# Point mutations in an antibody Fv modelled against lactoylglutathione lyase

Target, bacterial lactoylglutathione lyase: MIDQFGKVMIYVADPQRVAAFWEQTVGFVRVTTQELEGRVLSVELAPAAGHAASLVLFERATVAQMSPELNLGTPSILFGSHDAAGMRSRLEAAGVTVGELAHHGGRTTFNFADPEGNYFAVEQL

Starting Fv, numbered sequentially along each chain: VH: QVQLVQSGAEVKKPGASVKVSCKASGYTFTDSYINWVRQAPRQGLEWMGMINPDDGKTRYAQKFKDRVTMTRDTSTSTVYMELSSLRSEDTAVYYCARVDLSLSGPIGKDYWGQGTLVTVSS VL: DIVMTQTPLSLSVTPGQPASISCRSSESLDNEVGISLLYWYLHKPGQPPQLLIYLNRRRASGVPDRFSGSGSGTDFTLKISRVEAEDVGVYYCMQAFSDTDTFGGGTKVEIK

Here is the predicted structure of the unmutated complex.
Amino acid sequence: MIDQFGKVMIYVADPQRVAAFWEQTVGFVRVTTQELEGRVLSVELAPAAGHAASLVLFERATVAQMSPELNLGTPSILFGSHDAAGMRSRLEAAGVTVGELAHHGGRTTFNFADPEGNYFAVEQL
Amino acid sequence: QVQLVQSGAEVKKPGASVKVSCKASGYTFTDSYINWVRQAPRQGLEWMGMINPDDGKTRYAQKFKDRVTMTRDTSTSTVYMELSSLRSEDTAVYYCARVDLSLSGPIGKDYWGQGTLVTVSS
Amino acid sequence: DIVMTQTPLSLSVTPGQPASISCRSSESLDNEVGISLLYWYLHKPGQPPQLLIYLNRRRASGVPDRFSGSGSGTDFTLKISRVEAEDVGVYYCMQAFSDTDTFGGGTKVEIK
Repeated sequence: MIDQFGKVMIYVADPQRVAAFWEQTVGFVRVTTQELEGRVLSVELAPAAGHAASLVLFERATVAQMSPELNLGTPSILFGSHDAAGMRSRLEAAGVTVGELAHHGGRTTFNFADPEGNYFAVEQL
Repeated sequence: QVQLVQSGAEVKKPGASVKVSCKASGYTFTDSYINWVRQAPRQGLEWMGMINPDDGKTRYAQKFKDRVTMTRDTSTSTVYMELSSLRSEDTAVYYCARVDLSLSGPIGKDYWGQGTLVTVSS
Repeated sequence: DIVMTQTPLSLSVTPGQPASISCRSSESLDNEVGISLLYWYLHKPGQPPQLLIYLNRRRASGVPDRFSGSGSGTDFTLKISRVEAEDVGVYYCMQAFSDTDTFGGGTKVEIK
């Protein structure tokens, strides 16, 4: 039986560039970096040190070559924030593509794009 | 078309230094790492380290860290490996090998120089 | 450093017969997507080493399909389905999982 939801793989063209966005703009912390012969193959990031769940930004070209049958599309992910509106304002000020705050069924959400055009949603906790 | 050409054989005494060159051609010099691997007589392959020719940053195997220096000259597309405080155990054939960082080829040491014999004898 | 152990140290093979070389690592070489960061090189007499297999599964350009890599985690195998005279040399596994590469001790393949 599954005992933990641990990691989500996000396949990107440039793991280093996308990792910088998650670290510097979104505020995630770097957990590990995997290199292959000096090339950054993947970067693992989490909202905070010791967080149970993490994102792994993995170089898409290598996985496409090695496992061509895999679906490398970005999954839909809904993150939680204790200040979704404030987060949206900070992302917008940093030049991030953001959607409008939406209020449906008692929920407040918005979405944003990473540097490669992958979208993620945030809900107010 | 990719080619790595190394400098010729060297004979050295214990305590001396040796500097081996590796000239790259047939590709964009700064798009690949250059690795150094040696083989002593009747021994296996031993990785010594690598250099990024673009920025000159290096990574060395712990065994060689205090005695090896790798440098590059982008104007001549040449990498150098200098090993100091030579011992008889450093007698080996020294190879340079590239790792292509592009997405079009294998991610490995796909082209190797011809090797340079360094003999350390008293 | 990750220690790489190869067996056997040498093989003497009748031409046309299969050969199998084992490589064991002191730590898992698998990444989060199940790719093993493991390589095979062949060092023929009088030549520099040549890349045979990268990422445990892919043959380098020009390598015949009689060569294949298998395994995962800490246990890996290079298979030669039918050994030919040109396959003589010393075979090395190498890990690239850590910041520093390490080679196995080598397996010498000879024709008997």

All structures and binding effects were predicted, not measured, and may be mistaken.

## 1. VH L101->R

VH L101, in CDR-H3, made a backbone hydrogen bond to target R39. Carrying L101->R, the modelled complex appeared about as stable as that of the parent sequence, which was retained. The arginine only grazed target R39 and apparently added nothing useful.

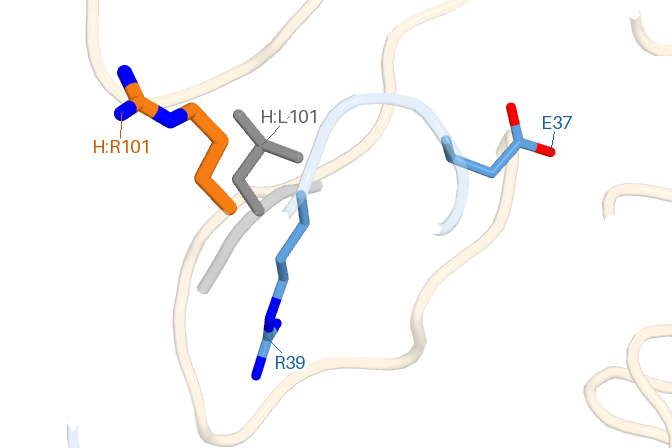
VH L101->R beside target E37 and R39, with the old side chain gray, the new one orange and target residues blue. Dashes in these pictures mark polar contacts in a single prediction; the text goes by what most predictions agree on, which may be fewer bonds.

## 2. VL I35->L

VL I35, in CDR-L1, rested against the target's helical V63 and M66. Following I35->L, the mutant was predicted to bind about as tightly as the parent sequence and was not kept. Leucine held only target M66, and new contacts elsewhere, such as VL L55 with target L36, may have compensated.

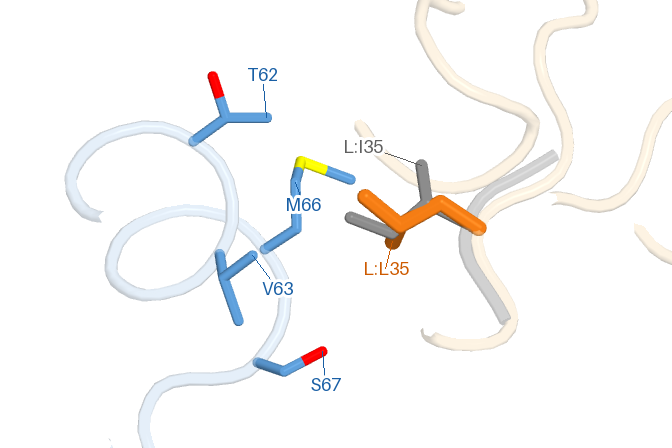
VL I35->L with target T62, V63, M66 and S67.

## 3. VH V99->K

VH V99, in CDR-H3, lay against target E37. The modelled complex suggested that V99->K left binding essentially unchanged, so the parent sequence stood. Lysine formed a salt bridge with target E37, but lost packing by VH M50 and I107 may have offset it.

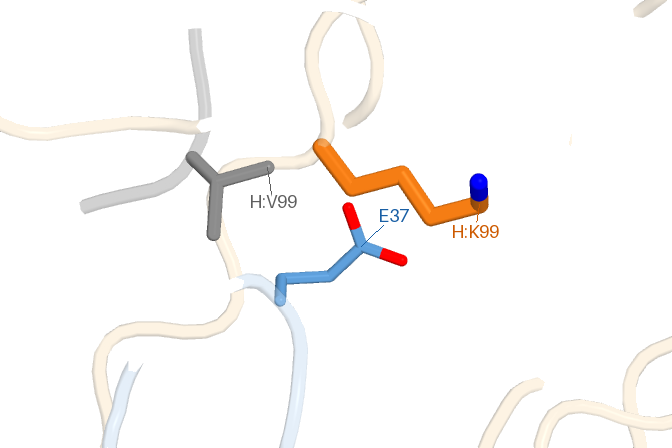
VH V99->K with target E37.

## 4. VL Y39->F

VL Y39, in CDR-L1, contacted target L36. The Y39->F mutant outperformed the parent sequence in the prediction and replaced it. Phenylalanine kept the same contact, while VH I107 and VL I35 lost some packing. The contacts did not explain the gain, although the tyrosine hydroxyl may have been poorly accommodated.

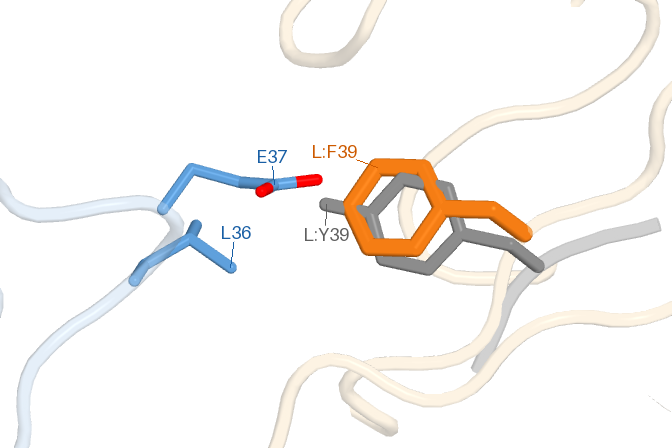
VL Y39->F with target L36 and E37.

## 5. VH L101->R

In the parent sequence containing VL F39, VH L101 only brushed target R39. After L101->R, predicted binding was much as before, and the mutation was again left out. Arginine was equally peripheral, suggesting little preference between these two side chains.

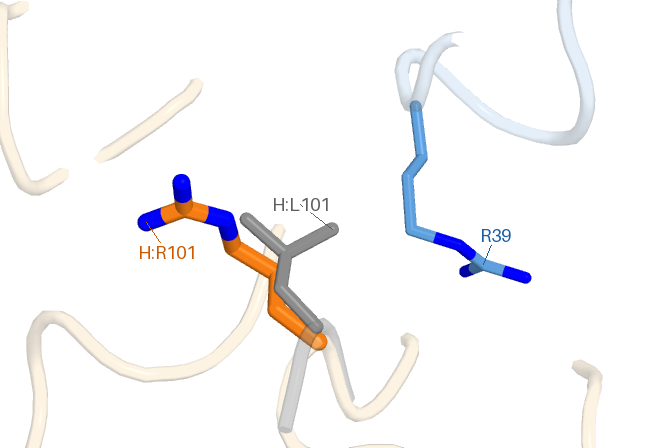
VH L101->R with target R39.

## 6. VL L37->K

VL L37, in CDR-L1, sat against target Q34, L36 and L41. Given L37->K, the mutant was expected to fall short of the parent sequence and was dropped. Lysine hydrogen-bonded to target Q34 and the E35 backbone but lost L41, and the salt bridge from VL E32 to target K7 disappeared. The new polar contacts probably could not repay those losses and the cost of placing a charge among leucines.

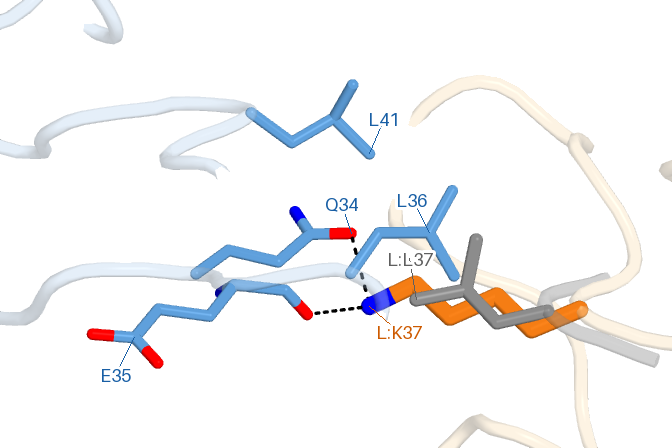
VL L37->K with target Q34, E35, L36 and L41.

## 7. VL R57->F

VL R57, in CDR-L2, lay against target M66. With R57->F, the modelled complex appeared less stable, and the parent sequence was kept. Phenylalanine still touched target M66, and VH L103 gained a backbone hydrogen bond to target Q65, so the contacts did not account for the decline. A flexible, polar side chain may suit this position better.

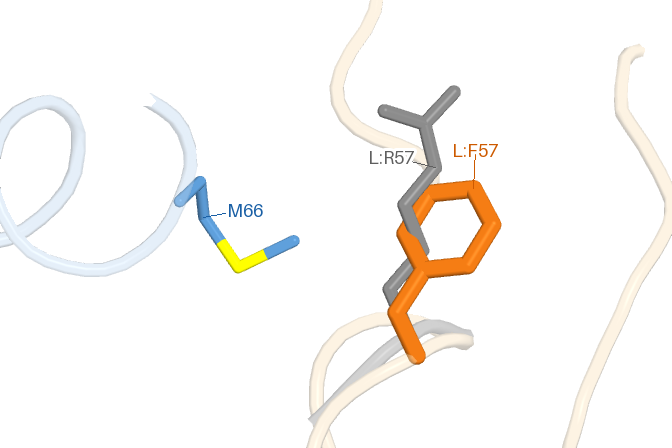
VL R57->F with target M66.

## 8. VL F39->R

VL F39 contacted target L36. Following F39->R, the mutant was predicted to bind more tightly and became the parent sequence. Arginine instead formed a salt bridge with target E37, which also gained a hydrogen bond from VH N35 and packing from VH L101. VH Y33, M50 and L103 gave up contacts. Pairing with this acidic loop residue, which lay near the likewise negative VL D101, probably outweighed those losses.

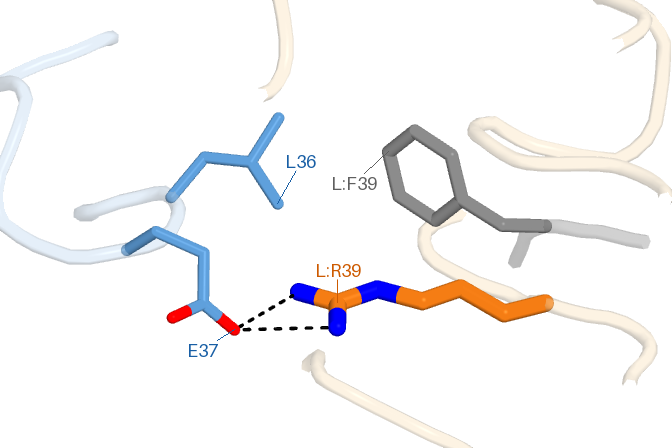
VL F39->R with target L36 and E37.

## 9. VL V33->F

VL V33, in CDR-L1, nestled against target Y11 and F58. Modelling suggested that V33->F loosened binding greatly relative to the parent sequence, and it was discarded. The mutant could not be placed reliably on the target, leaving its contacts unknown. The ring may have been too bulky for the space beside these aromatic residues.

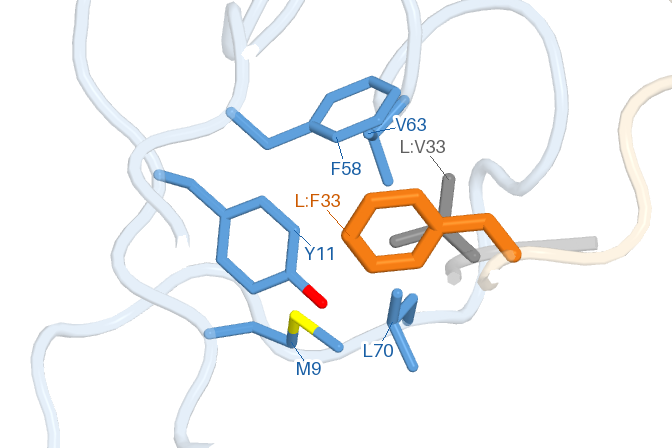
VL V33->F with target M9, Y11, F58, V63 and L70.

## 10. VH R59->E

VH R59, in CDR-H2, formed a salt bridge with target E35. In predicted binding, R59->E underperformed the parent sequence and was not adopted. Glutamate made no consistent target contact, most likely because reversing the charge removed the attraction to target E35.

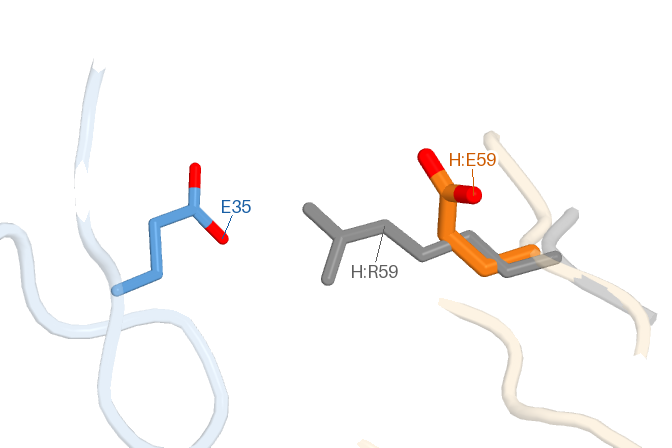
VH R59->E with target E35.

## 11. VL N31->Y

VL N31, in CDR-L1, hydrogen-bonded to target Q34 and touched F58. After N31->Y, computed binding was far looser, and the parent sequence stood. Tyrosine packed against target L41 and F58 but lost the hydrogen bond, while VL E32 lost its salt bridge to target K7 and its contact with M9. The large ring probably displaced this part of the loop.

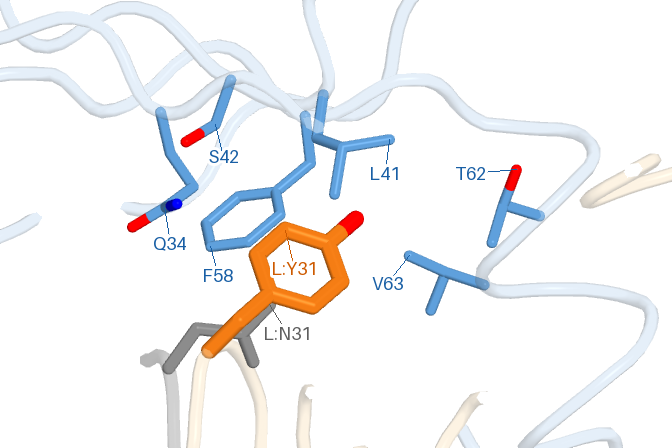
VL N31->Y with target Q34, L41, S42, F58, T62 and V63.

## 12. VL N31->Q

The N31->Q mutation lengthened the VL amide side chain that bridged target Q34 and F58. Given this change, the mutant was expected to bind less well than the parent sequence and was set aside. Glutamine kept the hydrogen bond to target Q34 but no longer touched F58. Asparagine seemed to have the size and polarity to engage both.

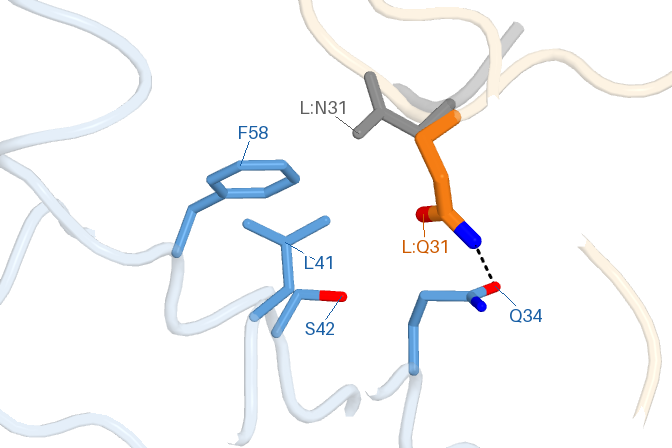
VL N31->Q with target Q34, L41, S42 and F58.

## 13. VL D101->E

VL D101, in CDR-L3, placed a negative charge near target E37. Carrying D101->E, the modelled complex appeared about as stable as before, and the parent sequence was retained. Glutamate also sat near target E37, presumably leaving any repulsion in place.

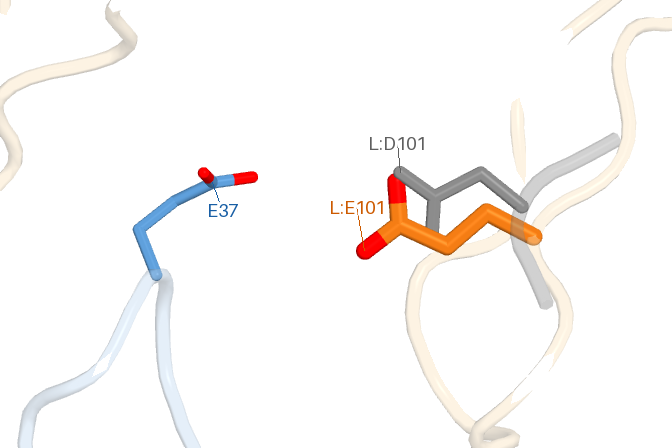
VL D101->E with target E37.

## 14. VL V33->I

VL V33 contacted target Y11 and F58. Following V33->I, the mutant was predicted to bind about as tightly as the parent sequence and was not carried forward. Isoleucine kept both contacts and reached target V63, while VH L103 lost target L36. The site apparently tolerated a modest aliphatic extension, unlike the ring of phenylalanine.

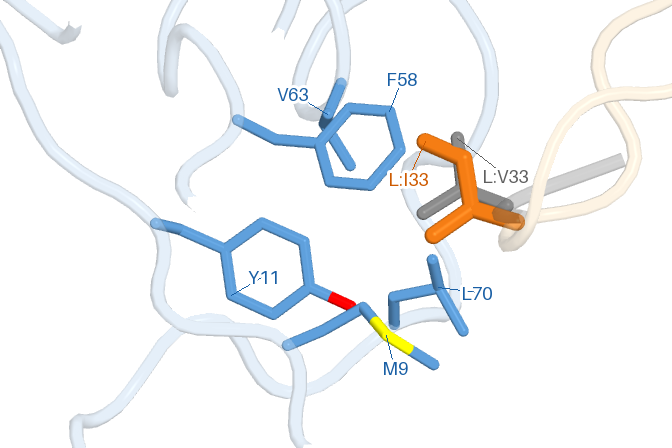
VL V33->I with target M9, Y11, F58, V63 and L70.

## 15. VL L55->V

VL L55, in CDR-L2, touched target L36 and M66. The modelled complex suggested that L55->V tightened binding, and the mutant became the parent sequence. Valine kept only target M66. VH L103 traded target R39 for M66, and VL V33 gained packing against target V63 and a backbone hydrogen bond to S67. The shorter side chain may have let neighbouring loops settle against the target helix.

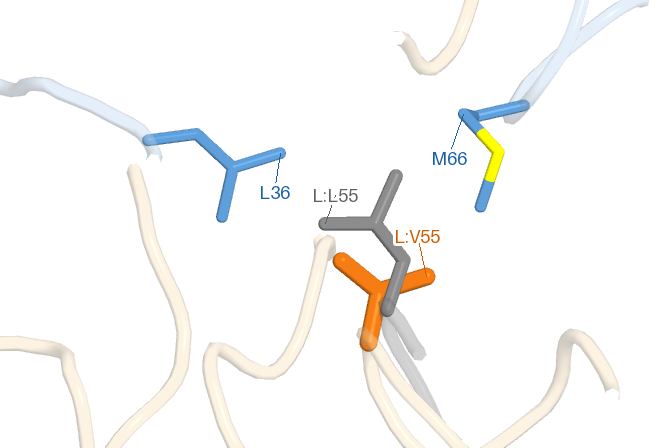
VL L55->V with target L36 and M66.

## Final design and target preferences

Best sequence overall: VH: QVQLVQSGAEVKKPGASVKVSCKASGYTFTDSYINWVRQAPRQGLEWMGMINPDDGKTRYAQKFKDRVTMTRDTSTSTVYMELSSLRSEDTAVYYCARVDLSLSGPIGKDYWGQGTLVTVSS VL: DIVMTQTPLSLSVTPGQPASISCRSSESLDNEVGISLLRWYLHKPGQPPQLLIYVNRRRASGVPDRFSGSGSGTDFTLKISRVEAEDVGVYYCMQAFSDTDTFGGGTKVEIK

This design carried VL Y39->R, reached through phenylalanine, and VL L55->V. It was predicted to bind far better than the starting Fv, with moderate confidence in the modelled interface.

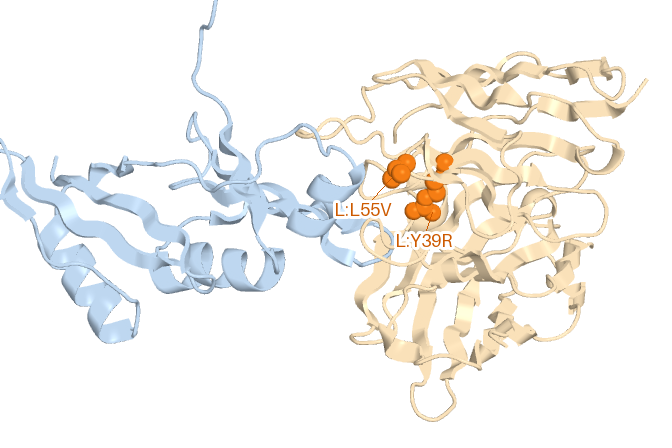
The final complex, with the target pale blue, the binder pale orange and side chains that differ from the start as orange spheres.

The predictions favored positive partners for the target's glutamates: arginine at VH 59 for target E35, and at VL 39 for target E37. Placement mattered, since lysine at VH 99 reached target E37 without net benefit.

On the target's nonpolar surface, they favored aliphatic side chains: valine or isoleucine at VL 33 against target Y11 and F58, leucine at VL 37 against target L41, and valine at VL 55 against target M66. Asparagine was preferred at VL 31 and arginine at VL 57. VH L103 supplied further packing and VL E32 paired with target K7, although neither was mutated.

The predictions disfavored glutamate at VH 59, lysine at VL 37, glutamine at VL 31, phenylalanine at VL 57 and, most strongly, aromatic bulk at VL 31 or VL 33.